The target is the ASCH domain-containing protein of Stappia indica.

Target sequence: MQLPDLALSVRQPWAWAIIHAGKDIENRSWQAINRGLLMRGRVCVHAAKGMTRSEYEDAADFMASIGVECPPPAELLRGGIIGVVDVVDVVDVVKQHESPWFFGPRGLVLESARAVPFVPAVGALGYFRWSPGDASIVPAPAKWMRPASNSQEQGGLL

Starting nanobody binder, numbered sequentially along the chain: QVQLQESGGGLVQAGGSLRLSCAASGRTDDLRIMGWFRQAPGKEREFVTAISRSGDIINYADSVKGRFTISRDNAKNTAYLQMNSLKPEDTAVYYCAGGKRSRGRTAEEFDYWGQGTQVTVSS

Co-folded model of the target and the binder:
């Protein structure tokens, strides 16, 4: 299957939730939307390289509150394409929207998410044209992401 | 052992704006959620808004959506509440609240409380 030329980079664990947990809103700032995230169409979901401990913990706690079990942090793929999704609308915080995933102030409405085999790729801001990279661009798990019994291993799950 | 101190309250005319600040001190490594509640005379304390440490999770009460914006500066251990398009019904004592979990909407879900700052919106 041909992958879209454009990608949108999303930080983990939210990128995983789009593809695997029915997350149908990608929350964005007023400025990000106003500067070019108005496009509708099918895009790749790129999982960003970075994930802080507080980002993971906040997202995992939220997901638990709505009955979604977030994977362990080392199992979340980062630094590449993980799936595809349709961007079908843009919503804002002043309009009522009935998704538990909508925090605002604006959001991209997502449909028809599908997982694809992971493709390493460098991310960028906004919608961007992506190119396959080699495995060297995939970050190793940080120390906080690893189970305590395996703290000596470097990036065992690329 | 977290202390919260509000500032920025005052008197403003309807349609005006105020910005509240809440500075946290003490053992702030436990401080995951920060937020605001308010209590008008003769009413129960009500949730206004809260923001997680990452800033990824933000909740607003329906009565303030689109008018109020919460933000947070973790380097300063400070949360901010920008209040625009103020209405007389926004008149209340505003309390900063903090908690050990990443989310909360009820007062029982928050562990730390400030002393409150008065906001009065005149018609």
């Amino acid at each position: 299957m041909q992958l879209p030329d454009l990608a949108l980079s999303v930080r983990q664990p939210w990128a995983w939730a789009i593809i695997h947990a029915g997350k149908d809103i990608e929350n964005r700032s007023w400025q990000a939307i106003n500067r070019g995230l108005l496009m509708r169409g099918r895009v790749c979901v790129h999982a960003a390289k970075g994930m802080t401990r507080s980002e993971y913990e906040d997202a995992a706690d939220f997901m638990a509150s709505i009955g979604v079990e977030c994977p362990p942090p080392a199992e979340l793929l980062r630094g590449g394409i993980i799936g595809v999704v349709d961007v079908v609308d843009v919503v804002d915080v002043v309009k009522q929207h009935e998704s538990p995933w909508f925090f605002g102030p604006r959001g991209l409405v997502l449909e028809s998410a599908r997982a694809v085999p992971f493709v390493p790729a460098v991310g960028a801001l906004g919608y961007f044209r992506w190119s396959p990279g080699d495995a060297s661009i995939v970050p190793a798990p940080a120390k906080w992401m690893r189970p305590a019994s395996n703290s000596q291993e470097q990036g065992g799950l690329l | 052992q977290v202390q919260l101190q509000e500032s920025g309250g005052g008197l403003v005319q309807a349609g005006g704006s105020l910005r509240l600040s809440c500075a946290a001190s003490g053992r702030t490594d436990d401080l995951r959620i920060m937020g605001w509640f308010r209590q008008a005379p003769g009413k129960e304390r009500e949730f206004v808004t809260a923001i997680s440490r990452s800033g990824d999770i933000i909740n607003y009460a329906d009565s303030v959506k689109g008018r109020f914006t919460i933000s947070r500066d973790n380097a300063k251990n400070t949360a901010y509440l920008q209040m625009n398009s103020l209405k007389p019904e926004d008149t209340a004592v505003y309390y900063c609240a903090g908690g050990k979990r990443s989310r909360g909407r009820t007062a029982e879900e928050f562990d730390y409380w400030g002393q409150g700052t008065q906001v009065t919106v005149s018609s």

Every structure and outcome here is computed, and none is measured.

What happens when binder S changes to R at position 52, in CDR2?

Prediction: The design ranks far lower than its parent, the starting nanobody. Binder S52 lies against target D58 and hydrogen bonds to it, whereas the mutant has no reliable binding pose. Arginine complements the charge of aspartate, but is probably too long for so close an approach.

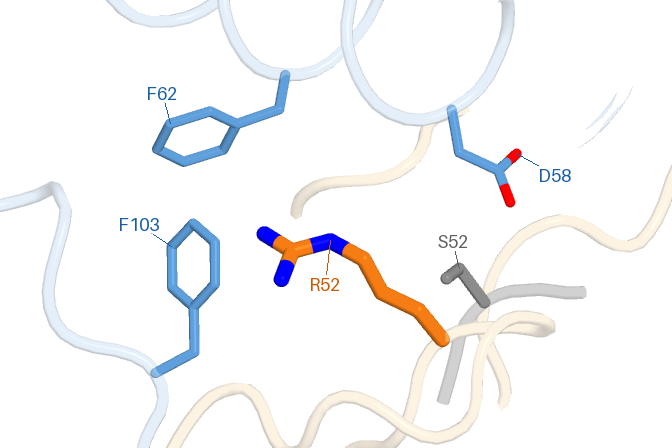
S to R at position 52 beside target D58, F62 and F103, with the old side chain gray, the new one orange and target residues blue. Each close-up shows one of several predicted models, with close polar atoms joined by dashes; the text follows the consensus of the predictions, so the two can differ.

How does S to E at binder position 54, also in CDR2, affect binding?

Prediction: It is expected to reduce affinity sharply. Binder S54 nestles against target S54, E55 and D58, hydrogen bonding to D58 through both side chain and backbone. With glutamate, no convincing complex forms. Extra bulk is a likely cause, perhaps compounded by repulsion from the target's acids.

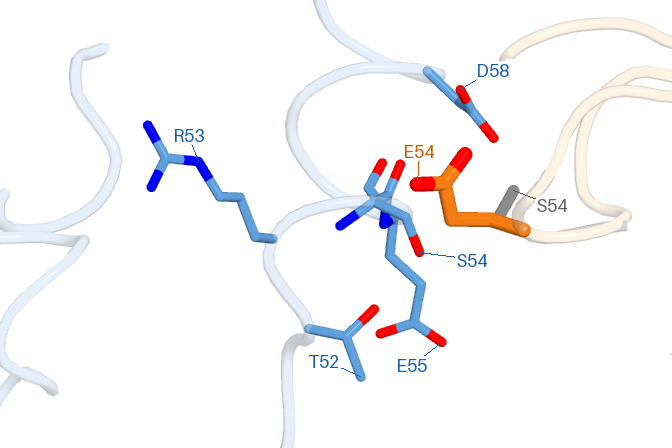
S to E at position 54, overlaid on the parent's pose near target S54, E55 and D58.

What follows from A to V at binder position 107, in CDR3?

Prediction: Affinity is expected to stay about the same, and the parent is kept. Neither residue makes lasting contact with the target, so the added methyl groups have little to act on. Binder S102 gains a hydrogen bond to target D61, without evident benefit.

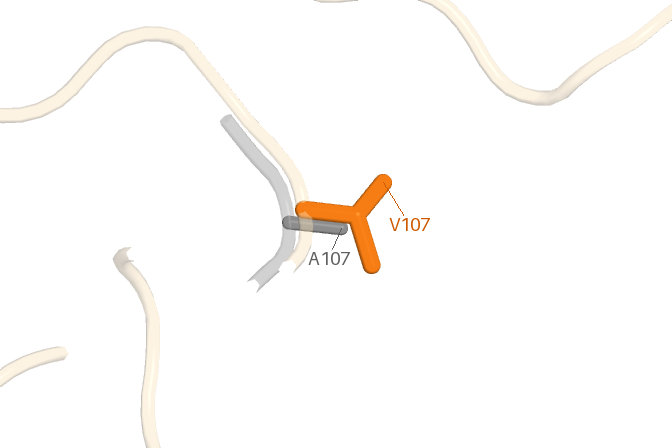
A to V at position 107, with no target residue near enough to draw.

How does the binder fare with D to Y at position 56, in CDR2?

Prediction: It is predicted to bind more weakly. Tyrosine still touches target W14 and removes an acid from beside target E55, but gives up aspartate's hydrogen bond to W14. That bond may be worth more than the relief from repulsion. Other contacts shift too: binder R53 leaves target S54 and forms a salt bridge with E57, while binder R103 loses target S65.

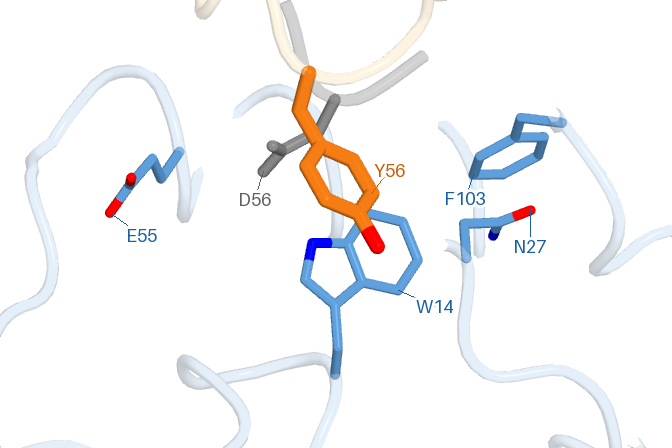
D to Y at position 56, near target W14, E55 and F103.

What about S to F at binder position 54?

Prediction: This design ranks far below the parent. Serine's hydrogen bonding to target D58 gives way to an uncertain pose. Phenylalanine is uncharged, which suggests that size and the missing hydroxyl can be trouble enough in this polar spot.

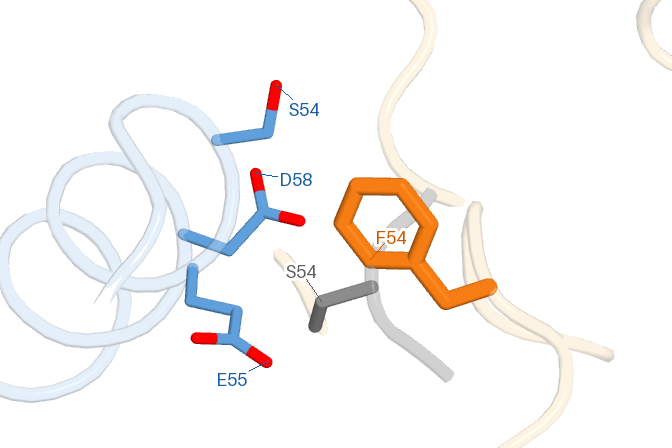
S to F at position 54, beside target S54, E55 and D58.

Suppose the binder takes S to K at both position 54 and position 102, in CDR3. What results?

Prediction: The pair is predicted to weaken binding greatly. Both serines hydrogen bond to target D58 in the parent, and S102 also rests against D61. Lysines might seem suited to these acids, yet the mutant finds no dependable placement. Crowding is plausible, though the two mutations cannot be judged separately.

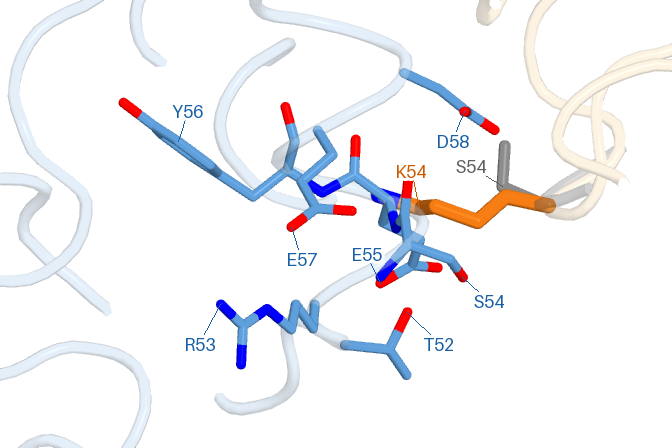
S to K at position 54, overlaid on the parent's pose near target S54, E55, E57 and D58.

What does S to N at binder position 54 do?

Prediction: It is expected to reduce affinity, though less than the earlier mutations here. Asparagine hydrogen bonds to target S54 and D58 and touches E55. However, the backbone bond to D58 disappears, and binder S52 loses D58 altogether. New salt bridges from binder R32 and R53 do not compensate. Even a modest enlargement seems to unsettle the loop.

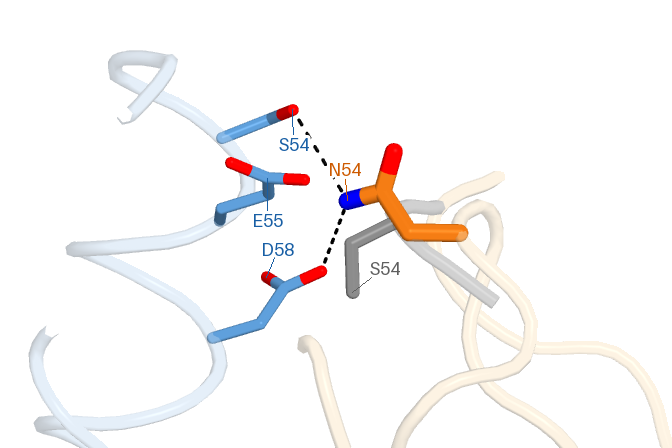
S to N at position 54, with target S54, E55 and D58.

Where does S to F at binder position 102 leave the design?

Prediction: It ranks lower than the parent. Serine's hydrogen bond and packing with target D58 are replaced by a ring that only grazes D61 and F62. Binder R32 gains contacts with target E57 and D61, but binder R103 loses S65. The ring apparently finds too little nonpolar surface to repay the lost polar contact.

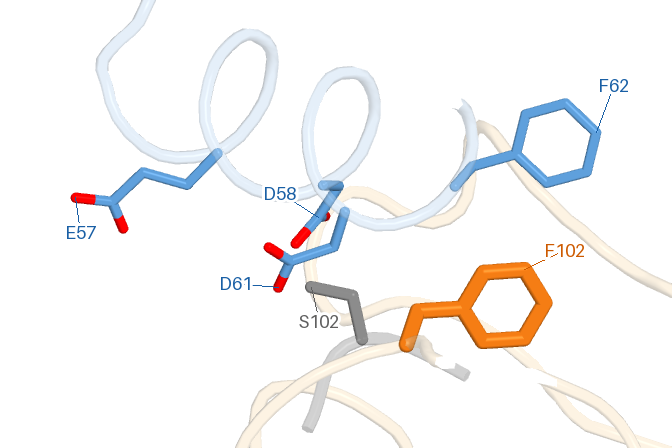
S to F at position 102, among target E57, D58, D61 and F62.

And S to Q at binder position 102?

Prediction: Binding is predicted to be essentially unchanged, so the parent stays. Glutamine loses the hydrogen bond to target D58 but still lies against D58 and D61. That bond therefore looks dispensable, and phenylalanine may have suffered more from its poor fit against these acids.

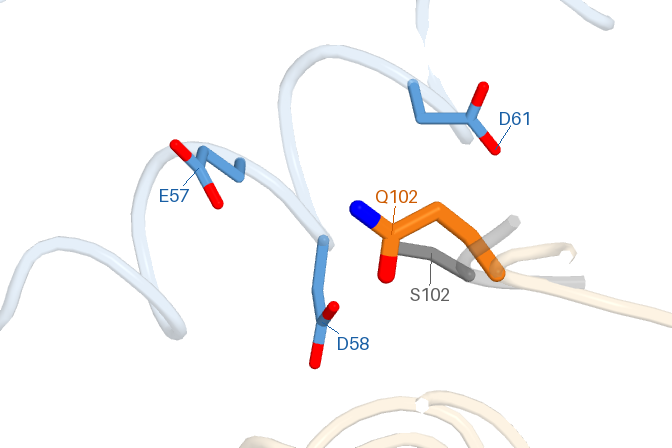
Target E57, D58 and D61 around the S to Q mutation at position 102.

What is the effect of G to S at binder position 104, in CDR3?

Prediction: The design ranks level with the parent and is not adopted. Neither glycine nor serine engages the target consistently. Nearby, binder S102 gains a hydrogen bond to target D61 while binder R103 loses S65, with no apparent net effect.

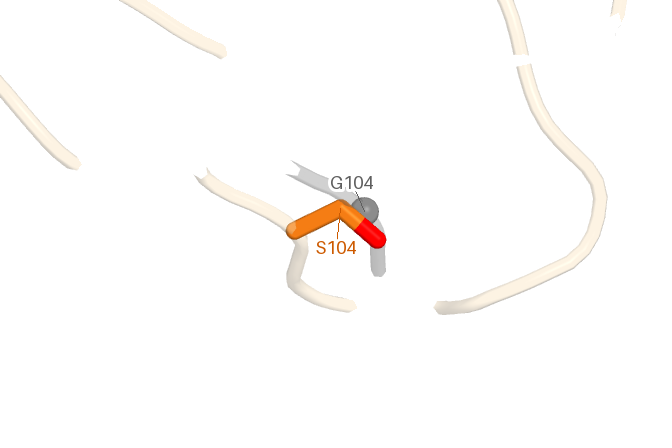
G to S at position 104, with no target residue in drawing range.

How do R to K at binder position 32, in CDR1, and I to W at position 58, in CDR2, act together?

Prediction: They are expected to reduce affinity severely. In the parent, binder R32 forms a salt bridge with target D58, and binder I58 only brushes target F103. The mutant has no trustworthy pose. Lysine may lack arginine's reach, or tryptophan may be too bulky; the pair does not distinguish these explanations.

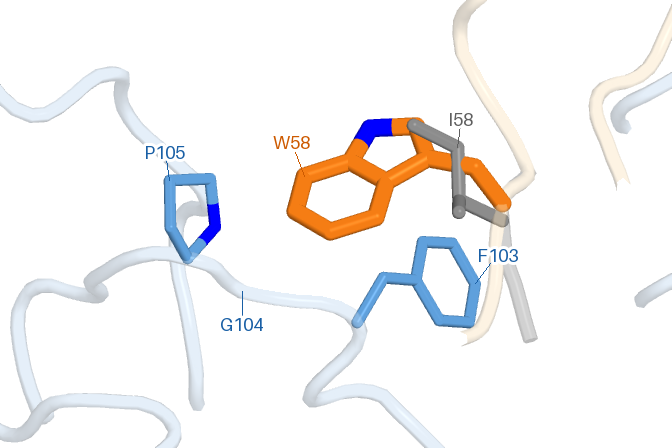
I to W at position 58, near target F103, G104 and P105.

What comes of L to I at binder position 31, in CDR1, combined with G to A at position 104?

Prediction: The design is predicted to bind more tightly and becomes the parent. Neither position holds a contact with the target before or after. Binder R32 gains a salt bridge with target E57, and binder S102 trades its bond to the D58 side chain for bonds to the D58 backbone and to D61. Binder R103 loses target S65. A change in loop shape could be responsible, but neither mutation can be credited alone.

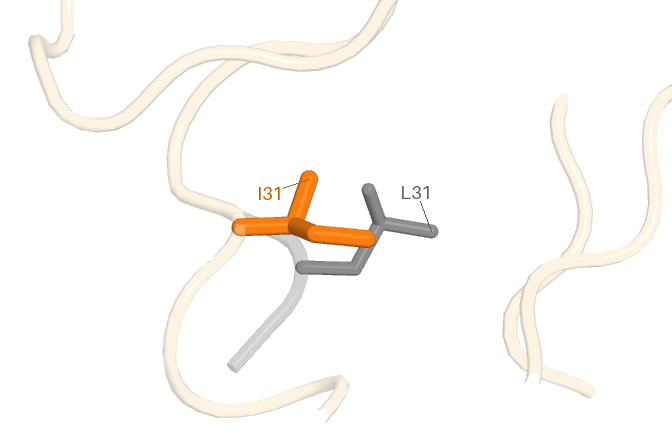
L to I at position 31, with no target residue close enough to show.

What if this parent takes R to L at position 32 and R to V at position 53, in CDR2?

Prediction: Binding is predicted to weaken drastically. Binder R32 pairs with target E57, while binder R53 touches target S54 and bonds through its backbone to D58. With both replaced, the pose becomes unreliable. Removing positive charge opposite an acidic helix is a plausible cause, although each mutation's share is unknown.

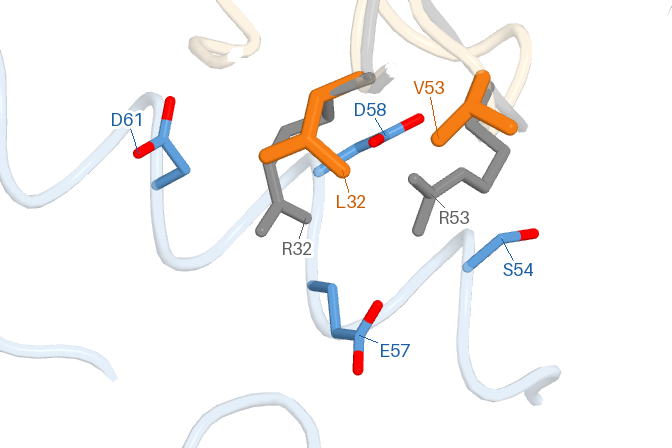
R to L at position 32 and R to V at position 53, overlaid on the parent's pose near target S54, E57, D58 and D61.

How does S to L at binder position 54 compare with the parent?

Prediction: It ranks much lower, with no well-defined complex. Leucine cannot supply serine's side-chain hydrogen bond to target D58, and it puts a larger, nonpolar group against target S54 and E55. As with the other substitutions here, limited room is the likely explanation.

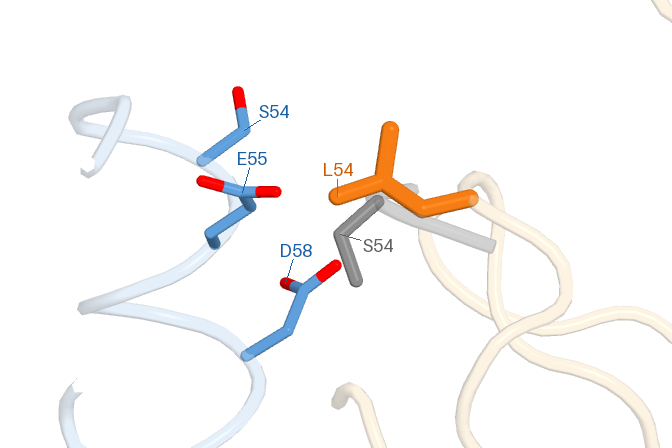
S to L at position 54, facing target S54, E55 and D58.

What does I to T at binder position 33, in CDR1, bring?

Prediction: The mutation is expected to enhance affinity and is kept. Neither residue contacts the target persistently, so the effect seems indirect. Binder R101 gains a hydrogen bond to the backbone of target D61, and binder R103 settles against target F103, while binder I57 leaves D58. The smaller residue may let CDR3 sit differently, though the contacts do not establish why.

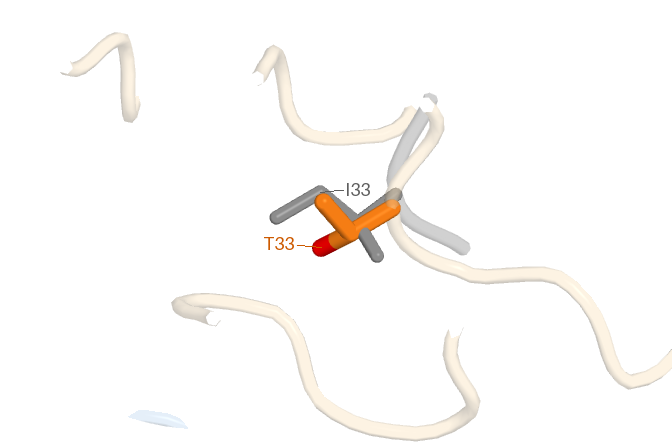
I to T at position 33, with no target residue near enough to appear.

The best design carries L to I at position 31, I to T at position 33 and G to A at position 104. It ranks far higher than the starting nanobody, and its interface is modelled with confidence.

Final sequence: QVQLQESGGGLVQAGGSLRLSCAASGRTDDIRTMGWFRQAPGKEREFVTAISRSGDIINYADSVKGRFTISRDNAKNTAYLQMNSLKPEDTAVYYCAGGKRSRARTAEEFDYWGQGTQVTVSS

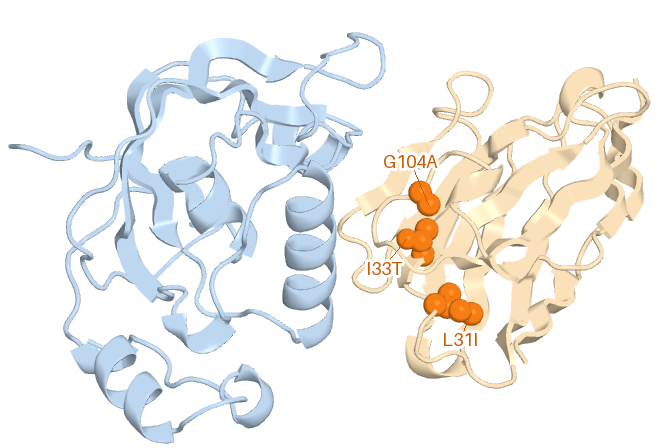
The final complex, with the target pale blue, the binder pale orange and the mutated side chains as orange spheres.

The predictions favor a binder that meets the target's acidic helix with small hydrogen-bonding residues up close and arginines around them. Serines at binder positions 52 and 54 hold target D58. Position 102 needs to fit against target D58 and D61, which serine or glutamine can do. Binder R32 and R53 pair with target E57, and binder R101 with D61, although these arginines were never replaced singly.

Beside the helix, the target offers aromatic side chains. Binder I57 lies against target W14, F62 and F103, and binder R103 against F62 and F103. At binder position 56, aspartate with its hydrogen bond to W14 is favored over tyrosine, despite nearby target E55.

The predictions argue against enlarging binder positions 52 or 54, even with a complementary charge, against phenylalanine at 102, and against making both 32 and 53 nonpolar. They favor leaving the direct contacts in place and making modest mutations in neighboring loop positions, which is where the predicted gains arise.